Tuning a minibinder against a cupin domain

The target is a cupin type-2 domain-containing protein from Actinomycetota, and the sequence shown may be just one domain of it. Its binding site combines a long loop near the C-terminus with neighbouring strands, shorter loops and a little helix.

Target sequence: MAVNVVDPKKERTTTTPAGTMTALATPTSGSHQLSTWRVRMEPGSTSPEHRIDRDQVWMPVTGGFEVTVDGRTAEVTTGQAVTIPADSLRRVRTGTAPGEALVCMVPGGHASVPGKDGTMPLPWAE

The starting design is a 67-residue minibinder: NLFQKSMKKLSPEEKQIAKELMEKYVKGGFNEDDPNGDPAGKAFFVKILMAAVKREAARRRAARQQQ

Modelled complex:
């Protein structure tokens, strides 16, 4: 069997007001125990507060992010990693520079937002 | 509103997929006109739903091409 190297693809890229997510190694490309993707946030971006029911590890490769988890805020920059625990209320922001991070998660995570019933799977993670 | 604009752009197959995904994952419907909702959270959720619709449509097209 060949080693499967994954190229980023436009059809596996999702843009939201918070940022742009591009699938990397995921179950679709043969990674059945880990989903990975690249996130890019333009300068001055902020996500809504939301929850995801799996841990996510964020590893910046460009710039940095301000990450708020259940009311506690920390900055993570290139060379560092942060765990955003499952089911925490999180918000991610960029400052005056764009931020890019690699993210990994166990497959099957769903997002929810406060005040709205229901959850959604993350298409870029499948 | 964003939900209605997004739905208008979908093909008939994609509209059917959106109905299926909403029934499966979204209880209480998708009403952007709810004055008590967070607009940023609503927009985020709508974009995730549309991405899920496009992803599923692509899977179905690929399956048909392999027949």
């Amino acid at each position: 069997m060949a080693v499967n190297v994954v190229d980023p693809k436009k059809e596996r890229t999702t843009t939201t007001p918070a940022g742009t997510m591009t699938a990397l190694a995921t179950p679709t490309s043969g990674s059945h125990q880990l989903s990975t993707w690249r996130v890019r946030m333009e300068p001055g971006s902020t996500s809504p507060e939301h929850r995801i029911d799996r841990d996510q590890v964020w590893m910046p490769v460009t710039g940095g992010f301000e990450v708020t988890v259940d009311g506690r805020t920390a900055e993570v920059t290139t060379g560092q990693a942060v765990t955003i625990p499952a089911d925490s209320l999180r918000r991610v922001r960029t400052g005056t520079a764009p931020g890019e991070a690699l993210v990994c998660m166990v497959p099957g995570g769903h997002a929810s937002v406060p005040g709205k019933d229901g959850t959604m799977p993350l298409p870029w993670a499948e | 509103n964003l939900f209605q604009k997004s739905m208008k752009k979908l093909s008939p197959e994609e509209k059917q997929i959106a109905k299926e995904l909403m029934e499966k994952y979204v209880k209480g419907g998708f009403n952007e006109d709810d004055p008590n909702g967070d607009p940023a959270g609503k927009a985020f959720f709508v974009k995730i739903l549309m991405a899920a619709v496009k992803r599923e449509a692509a899977r179905r097209r690929a399956a048909r091409q392999q027949q």

All structures and outcomes here are computed rather than measured, with each mutation judged by how a model rates the predicted interface. Every trial modifies the working design, the best so far, and is compared with it. Mutations always refer to the binder.

1. What does K27R do at Lys27, a binder loop residue that only grazes the target's Asp117 and Gly118? The ranking is essentially unchanged. Arginine brushes the same residues and keeps the positive charge, which probably explains why the two are interchangeable here. The starting sequence remains the working design.

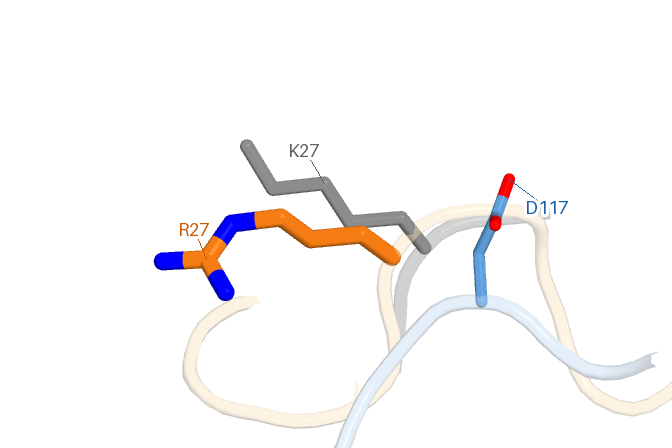
K27R beside target Asp117, with the old side chain in gray, the new one in orange and the target in blue. Dashes in these pictures mark polar contacts in a single prediction; a bond that most other predictions lack is treated as absent in the text.

2. In the binder's third helix, Leu49 rests on target Met120, while Ala52 just reaches Met120 and Pro123. How do L49Q and A52I fare together? The pair is a predicted loss and is dropped. The variant cannot be placed reliably on the target, so its contacts are unknown. Polar glutamine may suit the methionine less well than leucine does, but the effects of the two mutations cannot be separated.

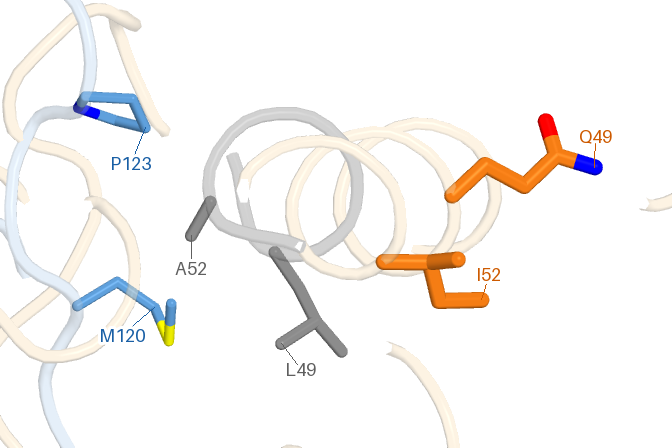
L49Q and A52I, laid onto the earlier design's pose, near target Met120 and Pro123.

3. Gly37 lies in a binder loop and makes no lasting contact with the target. What follows from G37V? A large predicted gain follows, and this variant becomes the working design. Val37 settles against target Gly115. Elsewhere, binder Tyr25 gains target Met120, and binder Phe44 gains Pro17 and Ala18. Valine plausibly covers the exposed backbone at the target's glycine while making its own loop less flexible.

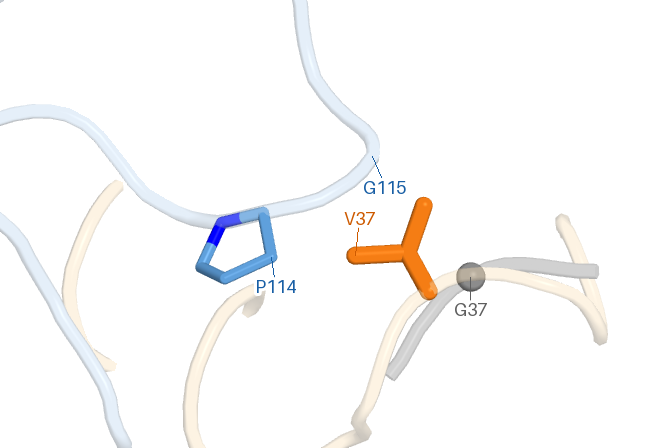
G37V with target Pro114 and Gly115.

4. What about A52L alone, at the third-helix alanine that lightly brushes target Met120 and Pro123? This variant ranks better, and Leu52 is carried forward. The leucine lies against target Pro121 and Pro123. Binder Phe45 gains target Ala111 and binder Ile48 gains Pro123, although binder Phe44 loses Pro17 and Val113. A longer nonpolar side chain seems to cover proline rings that alanine could scarcely reach.

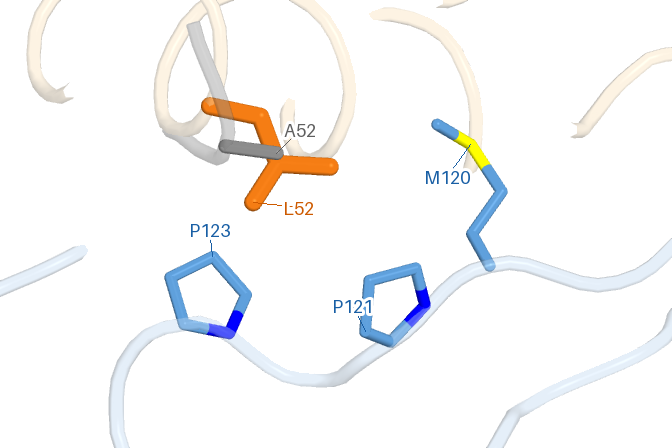
A52L with target Met120, Pro121 and Pro123.

5. Ala40, early in the binder's third helix, sits against target Pro48. How does A40Y compare? It is predicted to destabilize the complex greatly, so alanine stays. Tyrosine touches target Thr46 as well as Pro48, but binder Phe44 trades target His50 for Trp124, and binder Tyr25 loses Met120. The ring may be too bulky for this spot, shifting the contacts around it.

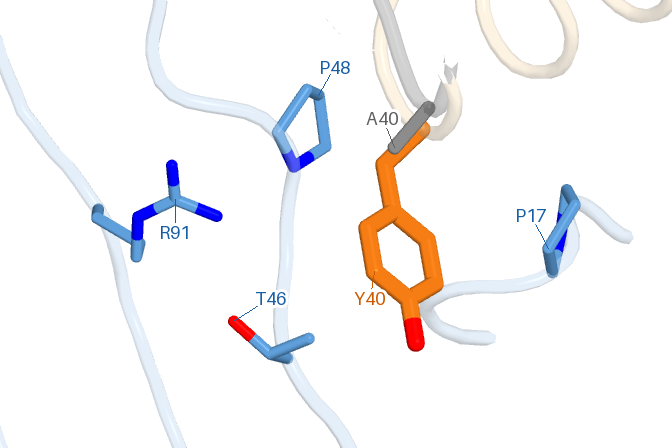
A40Y among target Pro17, Thr46, Pro48 and Arg91.

6. What happens with D38W, at a binder loop aspartate that skims target Pro48 and Arg91? The result is a poorer predicted binder and is set aside. Tryptophan lies on a different patch of the target, formed by Val113, Lys116, Gly118, Thr119 and Met120. Meanwhile binder Val37 leaves target Gly115, binder Ala40 leaves Pro48, and binder Gly29 loses its backbone hydrogen bond to Lys116. The new packing appears to displace a more favorable arrangement.

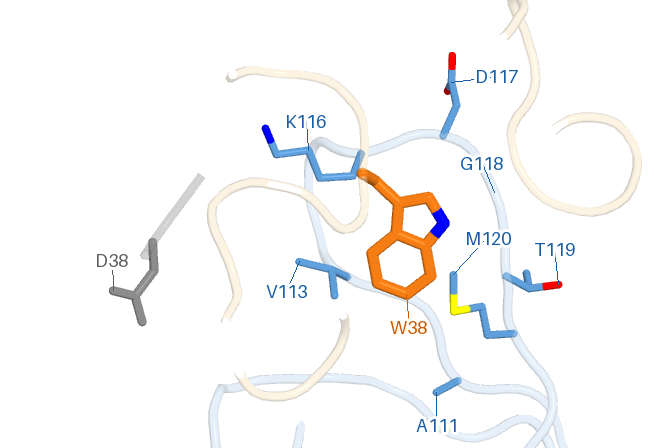
D38W, with the old binder laid onto the new pose, near target Val113, Lys116, Gly118, Thr119 and Met120.

7. Phe30, in a binder loop, makes only glancing contact with target Lys116. Does the hydroxyl added by F30Y matter? It is expected to hurt, and phenylalanine is retained. Tyr30 lies more fully against the lysine, but binder Gly29 loses its hydrogen bond to that residue. Binder Tyr25 also parts from target Met120, and binder Phe45 from Ala111. These small rearrangements may together cost more than the closer contact returns.

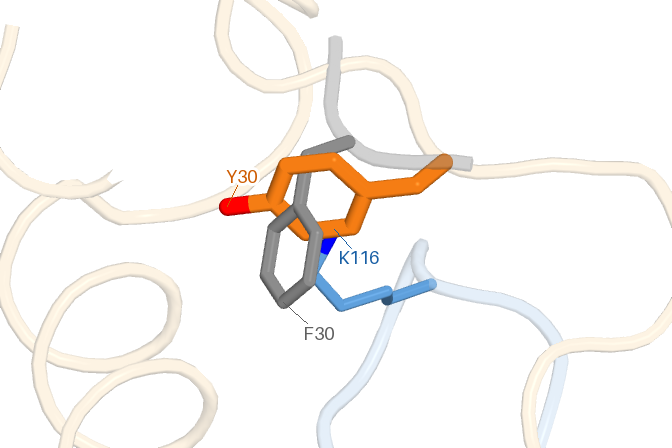
F30Y next to target Lys116.

8. In the working design, binder Lys27 now leans on target Asp117. What is the effect of K27Y? The variant ranks far worse and is discarded. Its placement on the target is too uncertain for contacts to explain the result. Since arginine was tolerated earlier, a reasonable inference is that this position favors a flexible, positively charged side chain beside the aspartate.

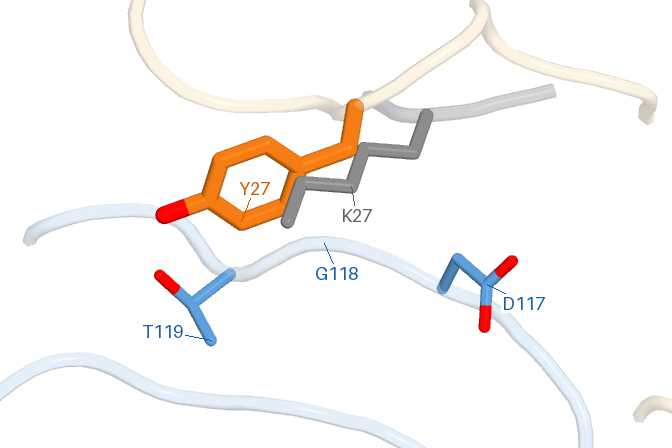
K27Y with target Asp117, Gly118 and Thr119.

9. How does the binder's loop respond to K27F with F30W, replacing the lysine on target Asp117 and the phenylalanine at the edge of target Lys116? The predicted loss is large, and neither mutation is kept. No dependable binding geometry emerges. Losing the positive charge at position 27 would fit the previous trial, though the larger ring at position 30 could also contribute.

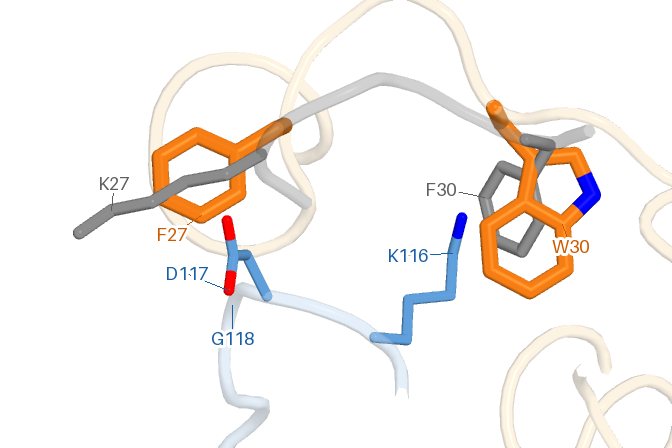
K27F and F30W with target Lys116, Asp117 and Gly118.

10. On the third helix, binder Ala43 touches target Pro17, and binder Phe44 nestles among Thr16, Pro48, His50 and Ala111. What comes of combining A43M and F44S? Together they are expected to hurt badly, so the working design stands. Met43 still meets Pro17, but Ser44 keeps only Thr16, and binder Val37, Ala40 and Phe45 also lose contacts. A hollow left by the missing ring is the likeliest cause, although this trial does not isolate it.

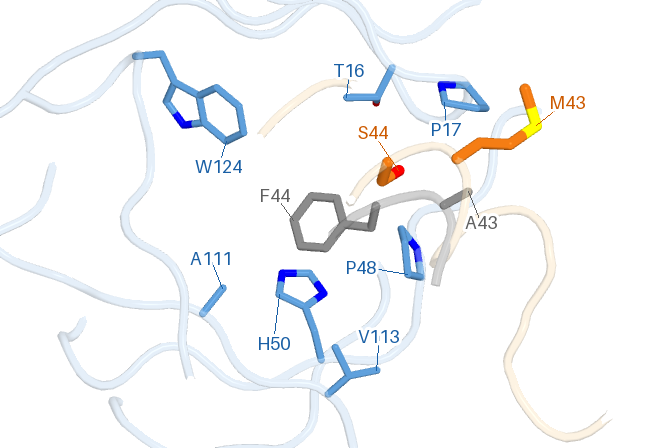
A43M and F44S with target Thr16, Pro17, Pro48, His50 and Ala111.

11. What if K27E puts glutamate in place of the binder lysine that rests on target Asp117? This gives a much poorer predicted binder, and lysine stays. Glu27 brings its negative charge close to the aspartate's, and binder Tyr25 comes away from target His110 and Met120. Repulsion is a likely reason, and it fits the pattern at position 27, where only the positively charged replacement has held its rank.

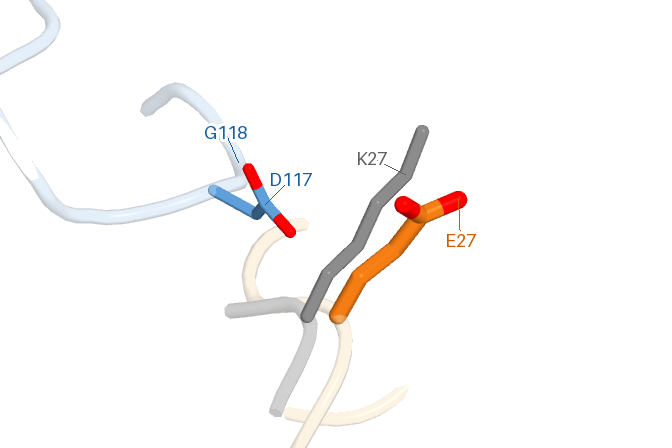
K27E beside target Asp117 and Gly118.

12. Binder Val26, in a loop, grazes target Lys116, Asp117 and Met120, while binder Phe45, in the third helix, covers Ala111, Ser112, Val113, Lys116 and Met120. Where do V26L and F45I leave the design? They are predicted to stabilize the complex greatly, and both enter the working design. Leu26 presses against Lys116 and Met120 and forms a backbone hydrogen bond to Lys116. Ile45 keeps just Val113 and Lys116. The smaller residue at 45 may let the target's loop settle against the leucine, but the credit belongs to the pair.

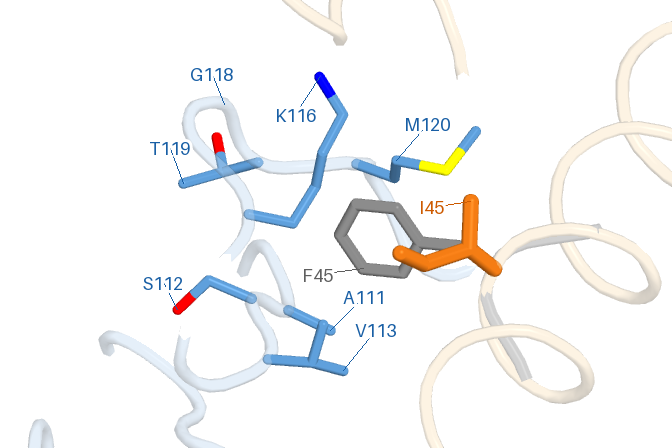
F45I with target Ala111, Ser112, Val113, Lys116 and Met120.

13. Binder Ala40 still sits on target Pro48. How does A40F, a ring without tyrosine's hydroxyl, perform there? It ranks far worse and is not adopted. Like tyrosine, phenylalanine contacts target Thr46 and Pro48. The similar outcomes suggest that the difficulty lies in the bulk of the ring, and that this part of the helix needs to lie close to the target.

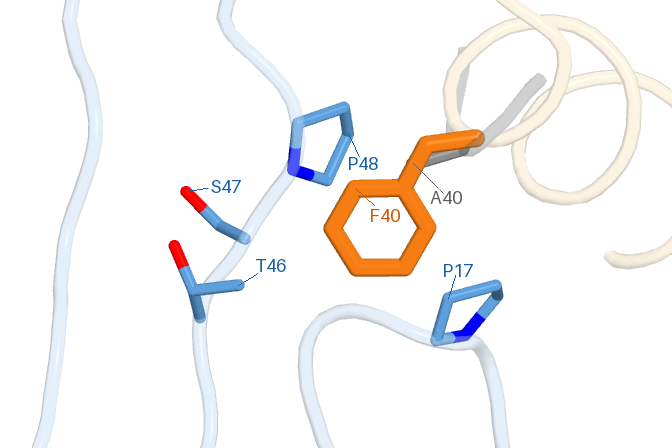
A40F among target Pro17, Thr46, Ser47 and Pro48.

14. Binder Phe44 now contacts target Thr16, Ala18, Pro48, His50, Ala111 and Val113. What does F44Q do on its own? It brings a large predicted loss, so phenylalanine remains. Gln44 holds only Pro48, binder Tyr25 loses target His110, and target Lys116 loses its packing with Ile45 and its hydrogen bond with Leu26. As with serine, a polar side chain seems unable to replace a broad ring in this largely nonpolar pocket.

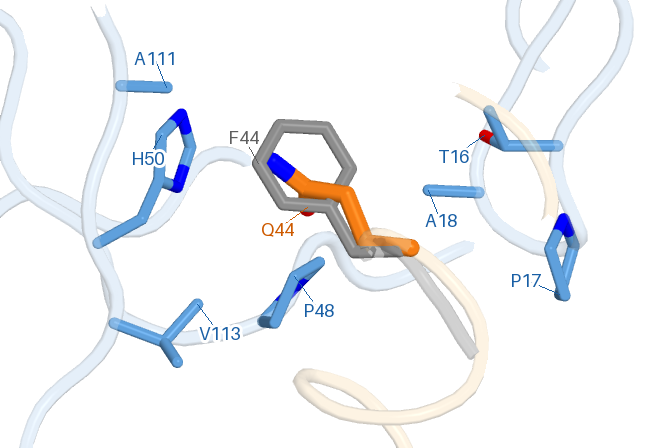
F44Q with target Thr16, Ala18, Pro48, His50, Ala111 and Val113.

15. Gly29, in a binder loop, makes a backbone hydrogen bond to target Lys116. Does G29D alter the ranking? It comes out about level, and the working design keeps glycine. Asp29 has no persistent contact with the target, while binder Ala51 gains target Thr14 and binder Arg55 moves against the similarly charged Arg12. Either the lost hydrogen bond matters little or other shifts offset it.

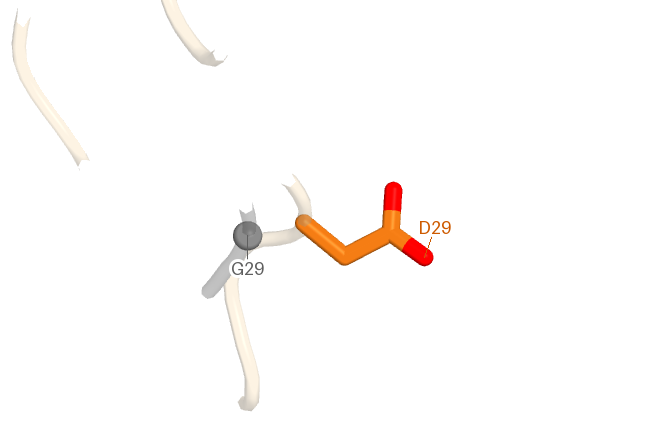
G29D, with no target residue near enough to be drawn.

16. What is the result of A51M, at a third-helix alanine of the binder that touches target Pro123? It is predicted to destabilize the complex and is left out. Methionine keeps Pro123 and adds target Thr14, but binder Phe44 loses Thr16, and a backbone hydrogen bond to target Lys116 passes from binder Leu26 to Lys27. The longer side chain may nudge the helix from its preferred position.

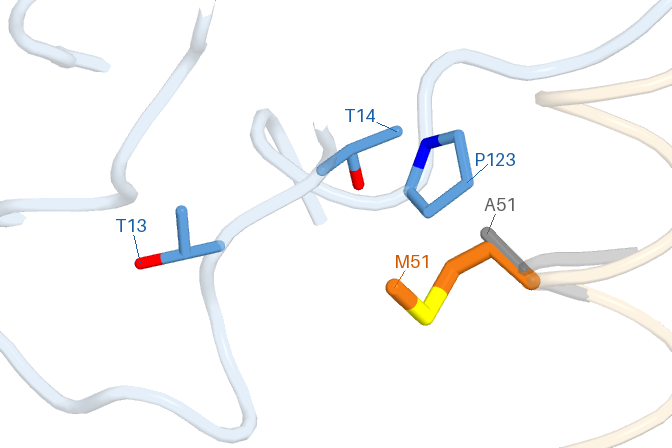
A51M with target Thr13, Thr14 and Pro123.

The best design overall is the one from trial 12, carrying V26L, G37V, F45I and A52L. It ranks far better than the start, and its interface is predicted with confidence.

Final sequence: NLFQKSMKKLSPEEKQIAKELMEKYLKGGFNEDDPNVDPAGKAFIVKILMALVKREAARRRAARQQQ

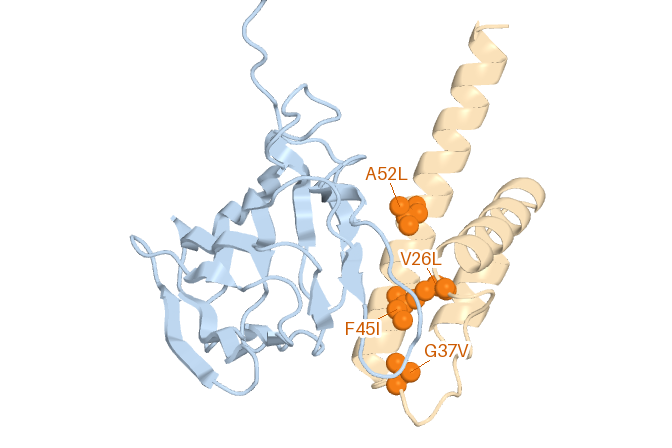
The final complex, with the target in pale blue, the binder in pale orange and the side chains that differ from the start as orange spheres.

Against this target, the predictions favor a mostly nonpolar face on the binder's third helix. Its centre is Phe44, whose ring fills the pocket around target Pro48, His50 and Ala111. Along the same helix, Ile45 meets target Val113 and Lys116, Ile48 and Leu49 cover Met120, and Leu52 reaches Pro121 and Pro123. Binder Arg55 adds a salt bridge to target Glu126. The roles of Ile48 and Arg55 rest on modelled contacts alone, since neither is mutated.

The predictions also favor a close hold on the target's long loop. Binder Tyr25 pairs backbone to backbone with target Thr119, while medium-sized nonpolar side chains at binder positions 26 and 37 lie against Lys116 and its neighbours. Binder position 27 does best with a positive charge beside target Asp117.

The changes they disfavor in the binder are aromatic rings at position 40, methionine at 51, tryptophan at 38, tyrosine at 30, acidic or aromatic residues at 27, and polar replacements for Phe44. Several of these touch more of the target and still rank worse, so a larger side chain is expected to help only where it fits with the packing around it.